The starting design is a 122-residue nanobody modelled against the transcriptional regulatory protein pdtaR from Candidatus Aminicenantes bacterium ADurb.Bin147.

Target sequence: MTEAAGRPLILIVEDEIIIAMEIQVRLESAGFAVCGLASSGEKAITLAREKNPDLVLMDITLKGPLDGLETAGRIQAEKSIPVIFLSATDDEAVLRRIREARLGLSLAKPFKEADLIAAVRVSLGL

Starting binder sequence: EVQLQASGGGLVQAGGSLRLSCAASGSDFKIAAMAWYRQSPGKERELVAKSMSRRTEYADSVKGRFTISNDAAKNTVDLQMNSLKPEDTAVYYCNAQTYDLLALIPSGSSVWGQGTQVTVSS

This is the structural model for those sequences.
């Protein structure tokens, strides 16, 4: 049985709601759907399990006990979902952790919309 | 560099089944999608089935008869082909869309395997 796929479904993990909503608008304008906005690692894990997204946008710095890298690792232990990390450009320790973990692509903040869309398309094989 | 090895083709009677397999090998790469294409004599290569992230796509002509599946741990993708018809006769090619996590600018690469002949006799 073949079903026509809907728009790729993206989970946004970002604790600043205005930023998360702006990212959502840009993704939806580019032909993607957003299944949820998560403000913490714990919420992200729950939503990834419940909504089964095609991709997760993950801010490295999150409130609570789980940072973005640990959160991505837990999500990917359950499901093979690509992750794109959003990180500050001048934090060398964080950049090194992202590269060594090999869990997903990364975009330095601030990032251009075109670069976000390109990273999403590459991660999804589009 | 990534290399793809396809296997499982052959000769089969109409109505029969075959299972194609494609394995990706090489150093440090991520696979965003794997797909099967086919090319019949005198025709252009066409997509048969594609597995990407958590979605699958099928050509209308194989819908309900072919099933694509992947094993991310082994970097393999299989195509189970049932209810084969003479029209399915073609060289089948495996394809992978890959990317490098260390690239400064996100970009993908398309890699092709060597074809494997599938012949369906009436």
């Amino acid at each position: 049985m073949t079903e026509a796929a809907g728009r790729p479904l993206i989970l946004i993990v970002e604790d600043e709601i205005i930023i998360a909503m702006e990212i959502q608008v840009r993704l939806e304008s580019a032909g993607f759907a957003v299944c949820g906005l998560a403000s913490s690692g714990e919420k992200a894990i729950t939503l990834a399990r419940e909504k089964n997204p095609d991709l997760v946008l993950m801010d490295i710095t999150l409130k609570g006990p789980l940072d973005g890298l640990e959160t991505a690792g837990r999500i990917q232990a359950e499901k093979s979902i690509p992750v794109i990390f959003l990180s500050a450009t001048d934090d060398e320790a964080v950049l090194r952790r992202i590269r060594e973990a090999r869990l997903g692509l990364s975009l330095a903040k601030p990032f251009k919309e075109a670069d976000l869309i390109a990273a999403v398309r590459v991660s999804l094989g589009l | 560099e990534v290399q793809l090895q396809a296997s499982g083709g052959g000769l089969v009677q109409a109505g029969g089944s075959l299972r194609l397999s494609c394995a990706a090998s090489g150093s440090d790469f991520k696979i965003a999608a794997m797909a099967w294409y086919r090319q019949s004599p005198g025709k252009e290569r066409e997509l048969v089935a594609k597995s990407m992230s958590r979605r699958t796509e099928y050509a209308d002509s194989v819908k309900g008869r072919f099933t694509i599946s992947n094993d991310a741990a082994k970097n393999t993708v299989d195509l189970q082909m049932n209810s084969l018809k003479p029209e399915d006769t073609a060289v089948y090619y495996c394809n992978a869309q890959t990317y490098d996590l260390l690239a400064l600018i996100p970009s993908g690469s398309s890699v092709w395997g060597q074809g494997t002949q599938v012949t369906v006799s009436s």

Numbering runs sequentially along each chain and follows no antibody scheme. All structures and binding changes are computed predictions, not measurements.

The binder's CDR3 supplies mostly nonpolar contacts. Its Tyr99 lies against target Leu105, Val122 and Ser123, its Leu101 against target Arg102, Gly104 and Leu105, its Leu102 against target Arg99, and its Pro106 against target Ala119. In CDR1, Asp28 forms a salt bridge with target Arg102. CDR2 is largely polar: its Lys50, Ser53 and Arg54 make hydrogen bonds, and its Arg55 pairs with target Asp54. This design is the first reference.

## Variant 1: position 102

Changing binder Leu102 to Trp weakens predicted binding. The leucine rests on target Arg99, whereas the variant cannot be placed reliably. The larger ring may fit poorly in this setting.

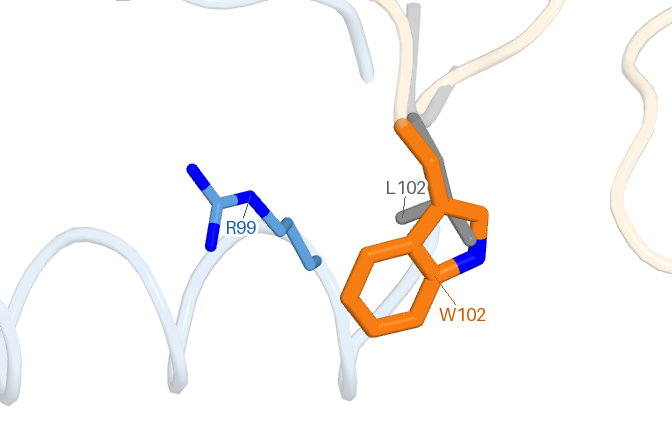
Binder Leu102 to Trp beside target Arg99, with the old side chain gray, the new one orange and the target blue. Throughout, dashed lines are the polar contacts of just the one model drawn; the description keeps to bonds found in a majority of the models.

## Variant 2: positions 28 and 102

Binder Asp28 to Ala with Leu102 to Trp amounts to a large predicted setback. No dependable arrangement emerges. Alanine cannot keep the salt bridge to target Arg102, which may explain why the pair fares worse than the tryptophan alone.

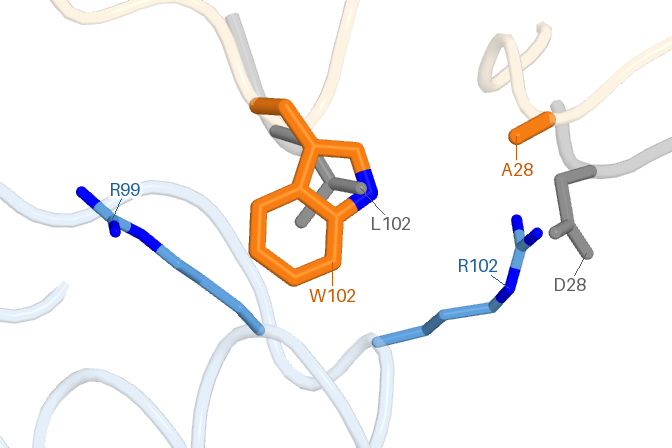
Binder Asp28 to Ala and Leu102 to Trp, with target Arg99 and Arg102.

## Variant 3: position 108

Binder Gly108 to Ile, placed in the reference, shifts predicted binding sharply for the worse. The glycine only grazes target Val122, and the new complex is too uncertain to read. There may be too little room for a bulky, branched side chain.

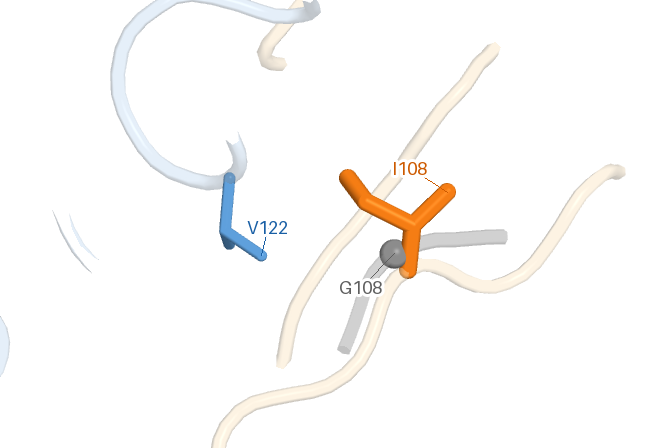
Binder Gly108 to Ile, with target Val122.

## Variant 4: positions 53, 54 and 102

The consequence of changing binder Ser53 to Pro, Arg54 to Ala and Leu102 to Trp is stronger predicted binding. This variant becomes the reference.

Binder Ser53 hydrogen-bonds to the backbone of target Asp54, while the proline packs against target Pro82 and Leu124. Binder Arg54 hydrogen-bonds to target Asn52 but lies near the like charge of target Lys79, while the alanine settles against target Pro8 and Asp54. The tryptophan keeps the contact with target Arg99, and binder Arg55 stops packing against target Asp54. Nonpolar packing and relief of repulsion plausibly outweigh the lost hydrogen bonds, though no single change can be credited.

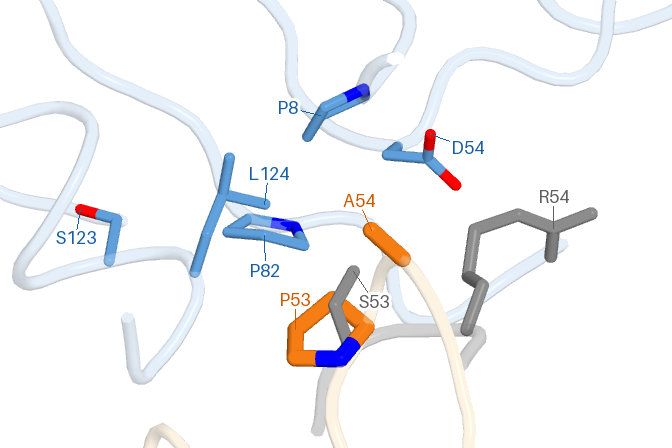
Binder Ser53 to Pro and Arg54 to Ala, the old binder overlaid on the new pose, with target Pro8, Asp54, Pro82 and Leu124.

## Variant 5: positions 28 and 99

Binder Asp28 to Tyr with Tyr99 to Ile is a large predicted setback. The original residues provide the salt bridge to target Arg102 and broad packing across target Leu105, Val122 and Ser123. The variant finds no trustworthy placement, and either change could be responsible.

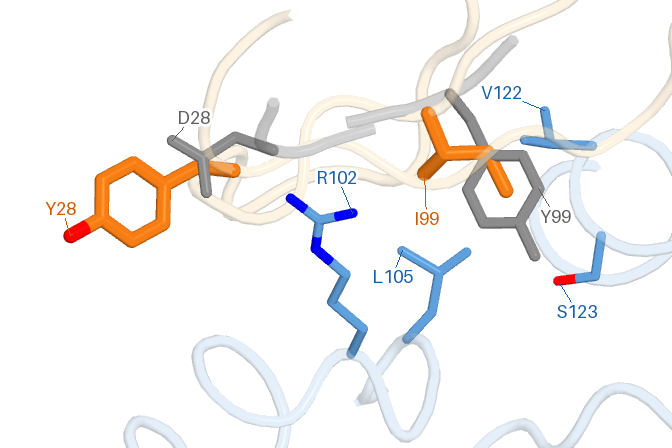
Binder Asp28 to Tyr and Tyr99 to Ile, with target Arg102, Leu105, Val122 and Ser123.

## Variant 6: position 108

Binder Gly108 to Ser, introduced into the reference, shifts predicted binding favorably and is carried forward. Both residues merely brush target Val122, so the contacts do not explain the gain. Serine may steady the loop, being less flexible than glycine without the bulk of isoleucine.

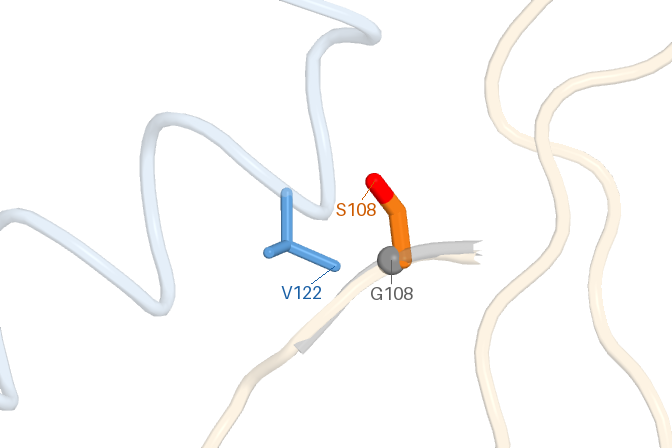
Binder Gly108 to Ser, with target Val122.

## Variant 7: positions 101 and 102

Changing binder Leu101 to Trp and Trp102 to Glu weakens predicted binding. The new Trp101 retains target Arg102 and Gly104 but loses Leu105. The glutamate lies against target Arg99 with no salt bridge evident, despite their opposite charges. The two effects cannot be separated.

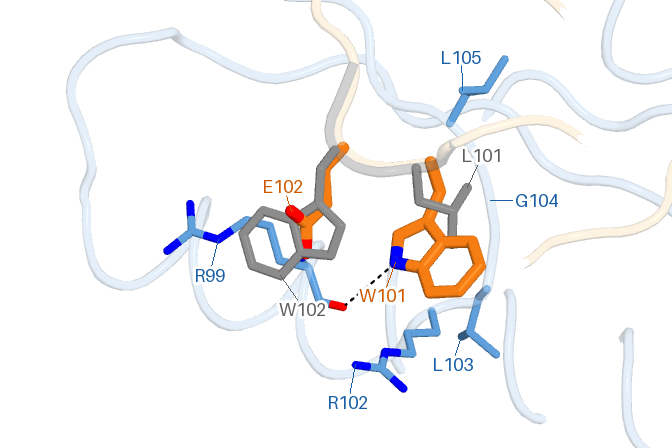
Binder Leu101 to Trp and Trp102 to Glu, with target Arg99, Arg102, Gly104 and Leu105.

## Variant 8: position 107

Binder Ser107 to Thr is predicted to be a neutral change, and the reference keeps serine. Either side chain only skims target Val122, so the added methyl group probably has little to engage.

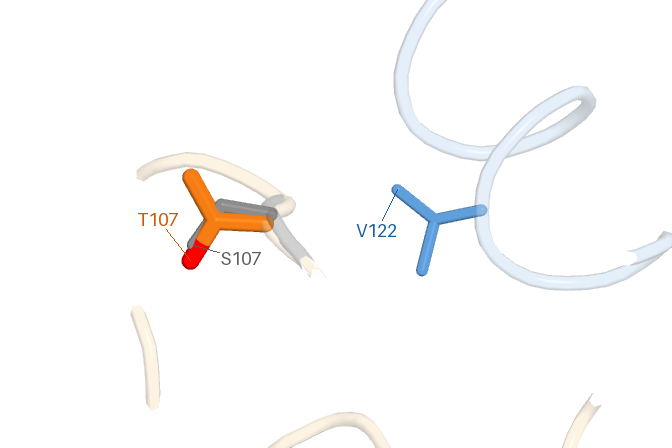
Binder Ser107 to Thr, with target Val122.

## Variant 9: positions 98 and 102

Binder Thr98 to Tyr and Trp102 to Leu, placed in the reference, shift predicted binding favorably, and both are kept. Neither residue at binder position 98 touches the target consistently, and both residues at 102 rest on target Arg99. Binder Leu101 loses its contact with target Leu105, so the contacts offer no clear explanation. A preference for leucine would agree with variant 1, but the tyrosine may contribute indirectly.

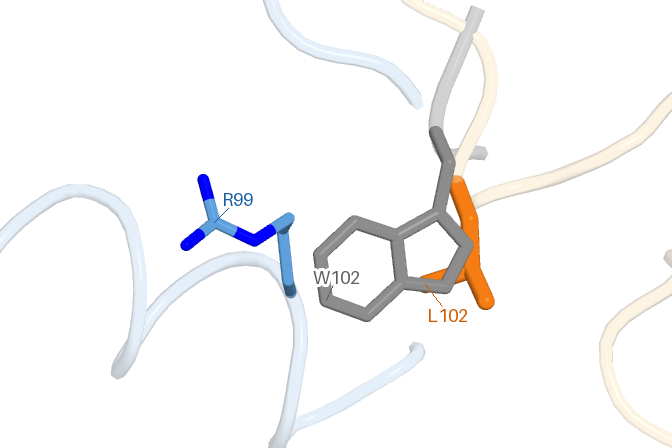
Binder Trp102 to Leu, with target Arg99.

## Variant 10: positions 99, 102 and 108

The consequence of changing binder Tyr99 to Phe, Leu102 to Trp and Ser108 to Arg is much weaker predicted binding. Phenylalanine, lacking the hydroxyl, keeps target Leu105 and Val122 but loses Ser123. Tryptophan still meets target Arg99. The serine by now packs against target Val122, and arginine trades this for a hydrogen bond to the backbone of target Leu126.

Elsewhere, binder Asp28 loses its salt bridge, and binder Gln97 loses a hydrogen bond to the backbone of target Gly125. Together these suggest a disturbance spreading across the interface.

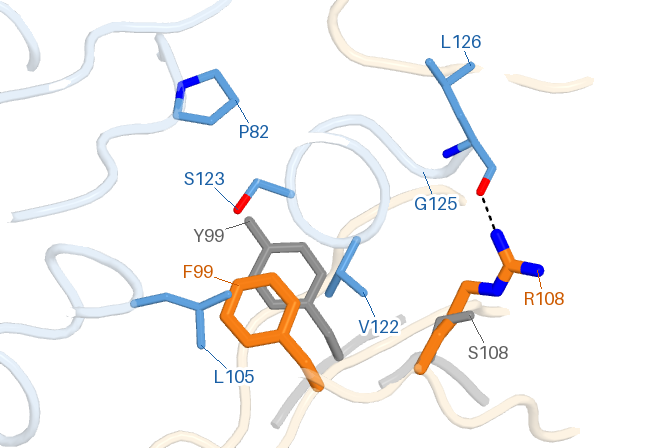
Binder Tyr99 to Phe and Ser108 to Arg, with target Leu105, Val122, Ser123, Gly125 and Leu126.

## Variant 11: positions 33, 97 and 106

Binder Ala33 to Pro, Gln97 to Ala and Pro106 to Gly add up to a large predicted setback. In the reference, the alanine hardly reaches target Gly125, the glutamine bonds to that residue's backbone, and the proline sits on target Ala119. The variant has no reliable binding geometry. Lost side-chain contacts and altered backbone flexibility are both possible causes.

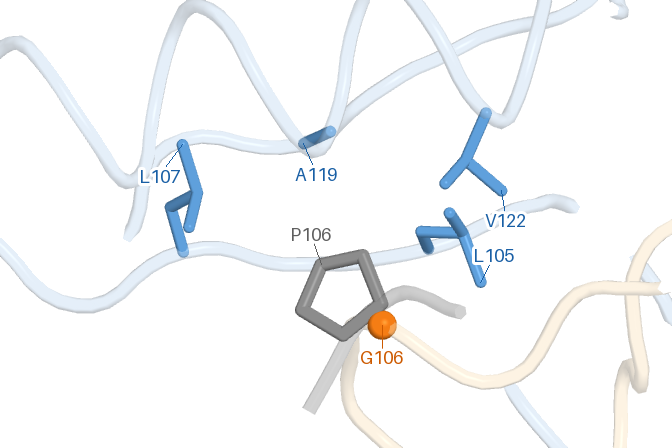
Binder Pro106 to Gly, with target Leu105, Leu107, Ala119 and Val122.

## Variant 12: position 101

Binder Leu101 to Ile, set into the reference, leaves predicted binding about where it was and is not adopted. Both isomers lie against target Arg102 and Gly104, suggesting tolerance for either branching pattern. Binder Lys30 gains a contact with target Leu103, without evident benefit.

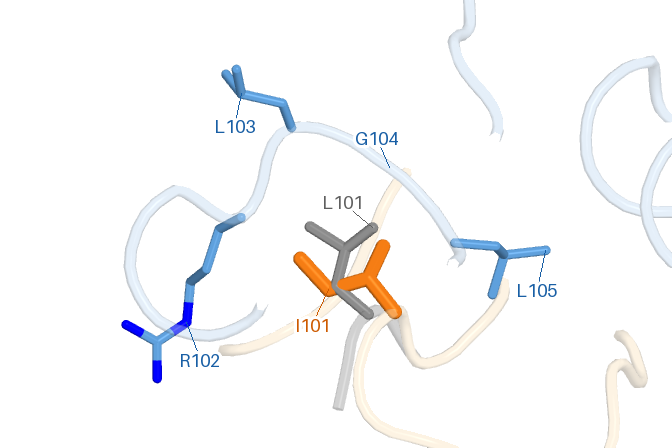
Binder Leu101 to Ile, with target Arg102, Leu103, Gly104 and Leu105.

## Variant 13: positions 99 and 106

Changing binder Tyr99 to Phe and Pro106 to Gly greatly weakens predicted binding. Phenylalanine again loses target Ser123, while glycine gives up target Ala119 and only grazes Val122. Reduced packing on this target helix and a looser loop may both matter, though neither change is tested alone.

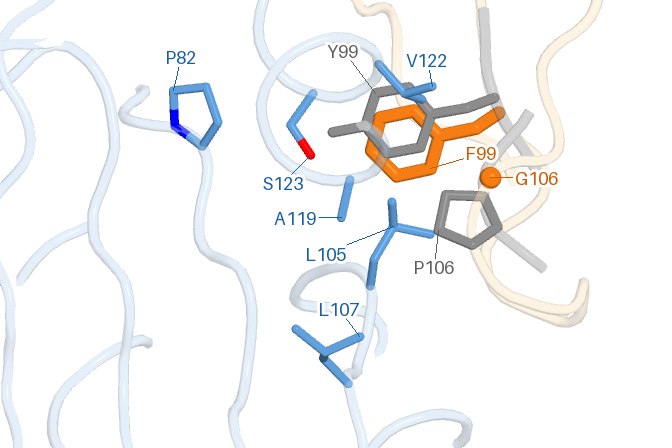
Binder Tyr99 to Phe and Pro106 to Gly, with target Leu105, Ala119, Val122 and Ser123.

## Variant 14: positions 28 and 107

Binder Asp28 to Asn with Ser107 to Val is neutral overall in the prediction, and the reference stands. Asparagine replaces the salt bridge with a hydrogen bond and packing against target Arg102, so an uncharged polar partner may suffice. Valine, like serine, scarcely meets target Val122. Binder Ser108 loses its packing there, and binder Leu47 gains a contact with target Met1.

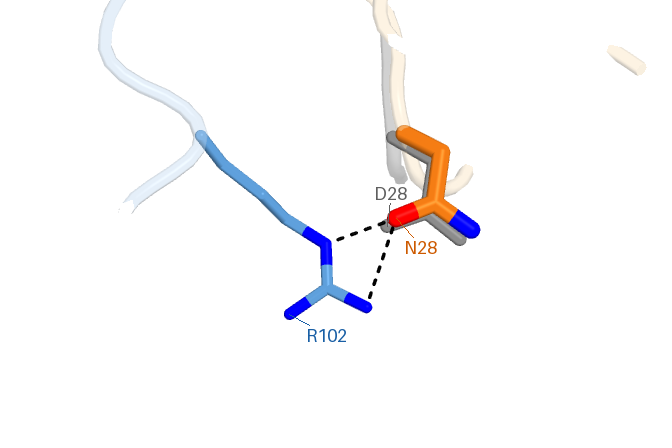
Binder Asp28 to Asn, with target Arg102.

## Variant 15: position 54

Binder Ala54 to Lys, placed in the reference, shifts predicted binding sharply for the worse. Lysine leaves target Pro8, hydrogen-bonds to target Asn52 and lies against target Asp54 and Ile81. Binder Arg55 gains a bond to the backbone of target Gly6, but binder Pro53 loses target Leu124 and binder Gln97 loses its bond to target Gly125. A long, positive side chain here, like the original arginine, seems to hinder the seating that alanine allows.

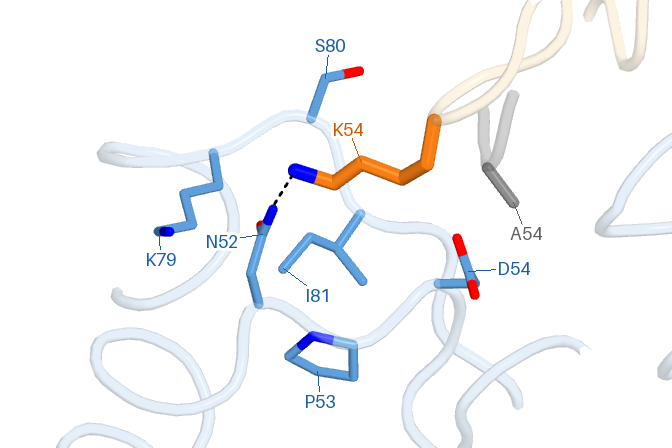
Binder Ala54 to Lys, the old binder overlaid on the new pose, with target Asn52, Asp54, Lys79 and Ile81.

## What the predictions favor

The best design is variant 9, which differs from the start by Ser53 to Pro, Arg54 to Ala, Thr98 to Tyr and Gly108 to Ser. Its predicted binding is far better than the starting design's, and its interface is modelled with confidence.

Final binder sequence: EVQLQASGGGLVQAGGSLRLSCAASGSDFKIAAMAWYRQSPGKERELVAKSMPARTEYADSVKGRFTISNDAAKNTVDLQMNSLKPEDTAVYYCNAQYYDLLALIPSSSSVWGQGTQVTVSS

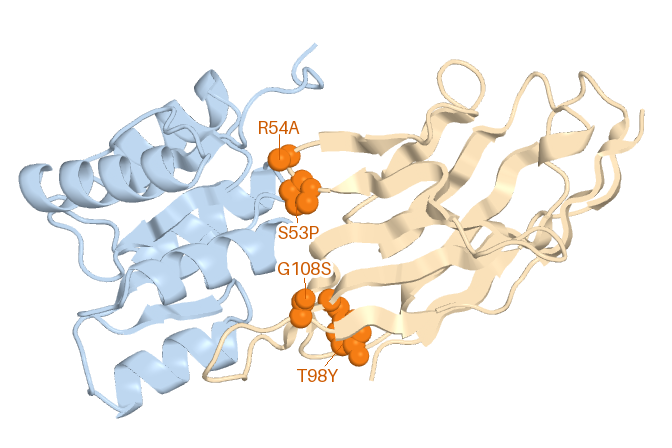
The final complex, with the target pale blue, the binder pale orange and side chains that differ from the start as orange spheres.

The predictions favor close packing supported by a few polar anchors. In the binder's CDR3, that means tyrosine at 99 across target Leu105, Val122 and Ser123, leucine or isoleucine at 101, leucine at 102, proline at 106 and a small serine at 108. Binder position 107 tolerates modest substitutions. In CDR2, compact nonpolar residues at 53 and 54 suit the target surface around Pro8, Pro82 and Leu124. The anchors are binder Asp or Asn at 28, facing target Arg102, and binder Lys50 and Gln97, bonding to the backbone of target Gly125.

The predictions disfavor a long, positive side chain at binder position 54 and bulk at 108, and probably tryptophan at 102. They also argue against removing the polar group at binder position 28 or replacing binder Gln97, Tyr99 or Pro106, although that evidence comes only from combined changes.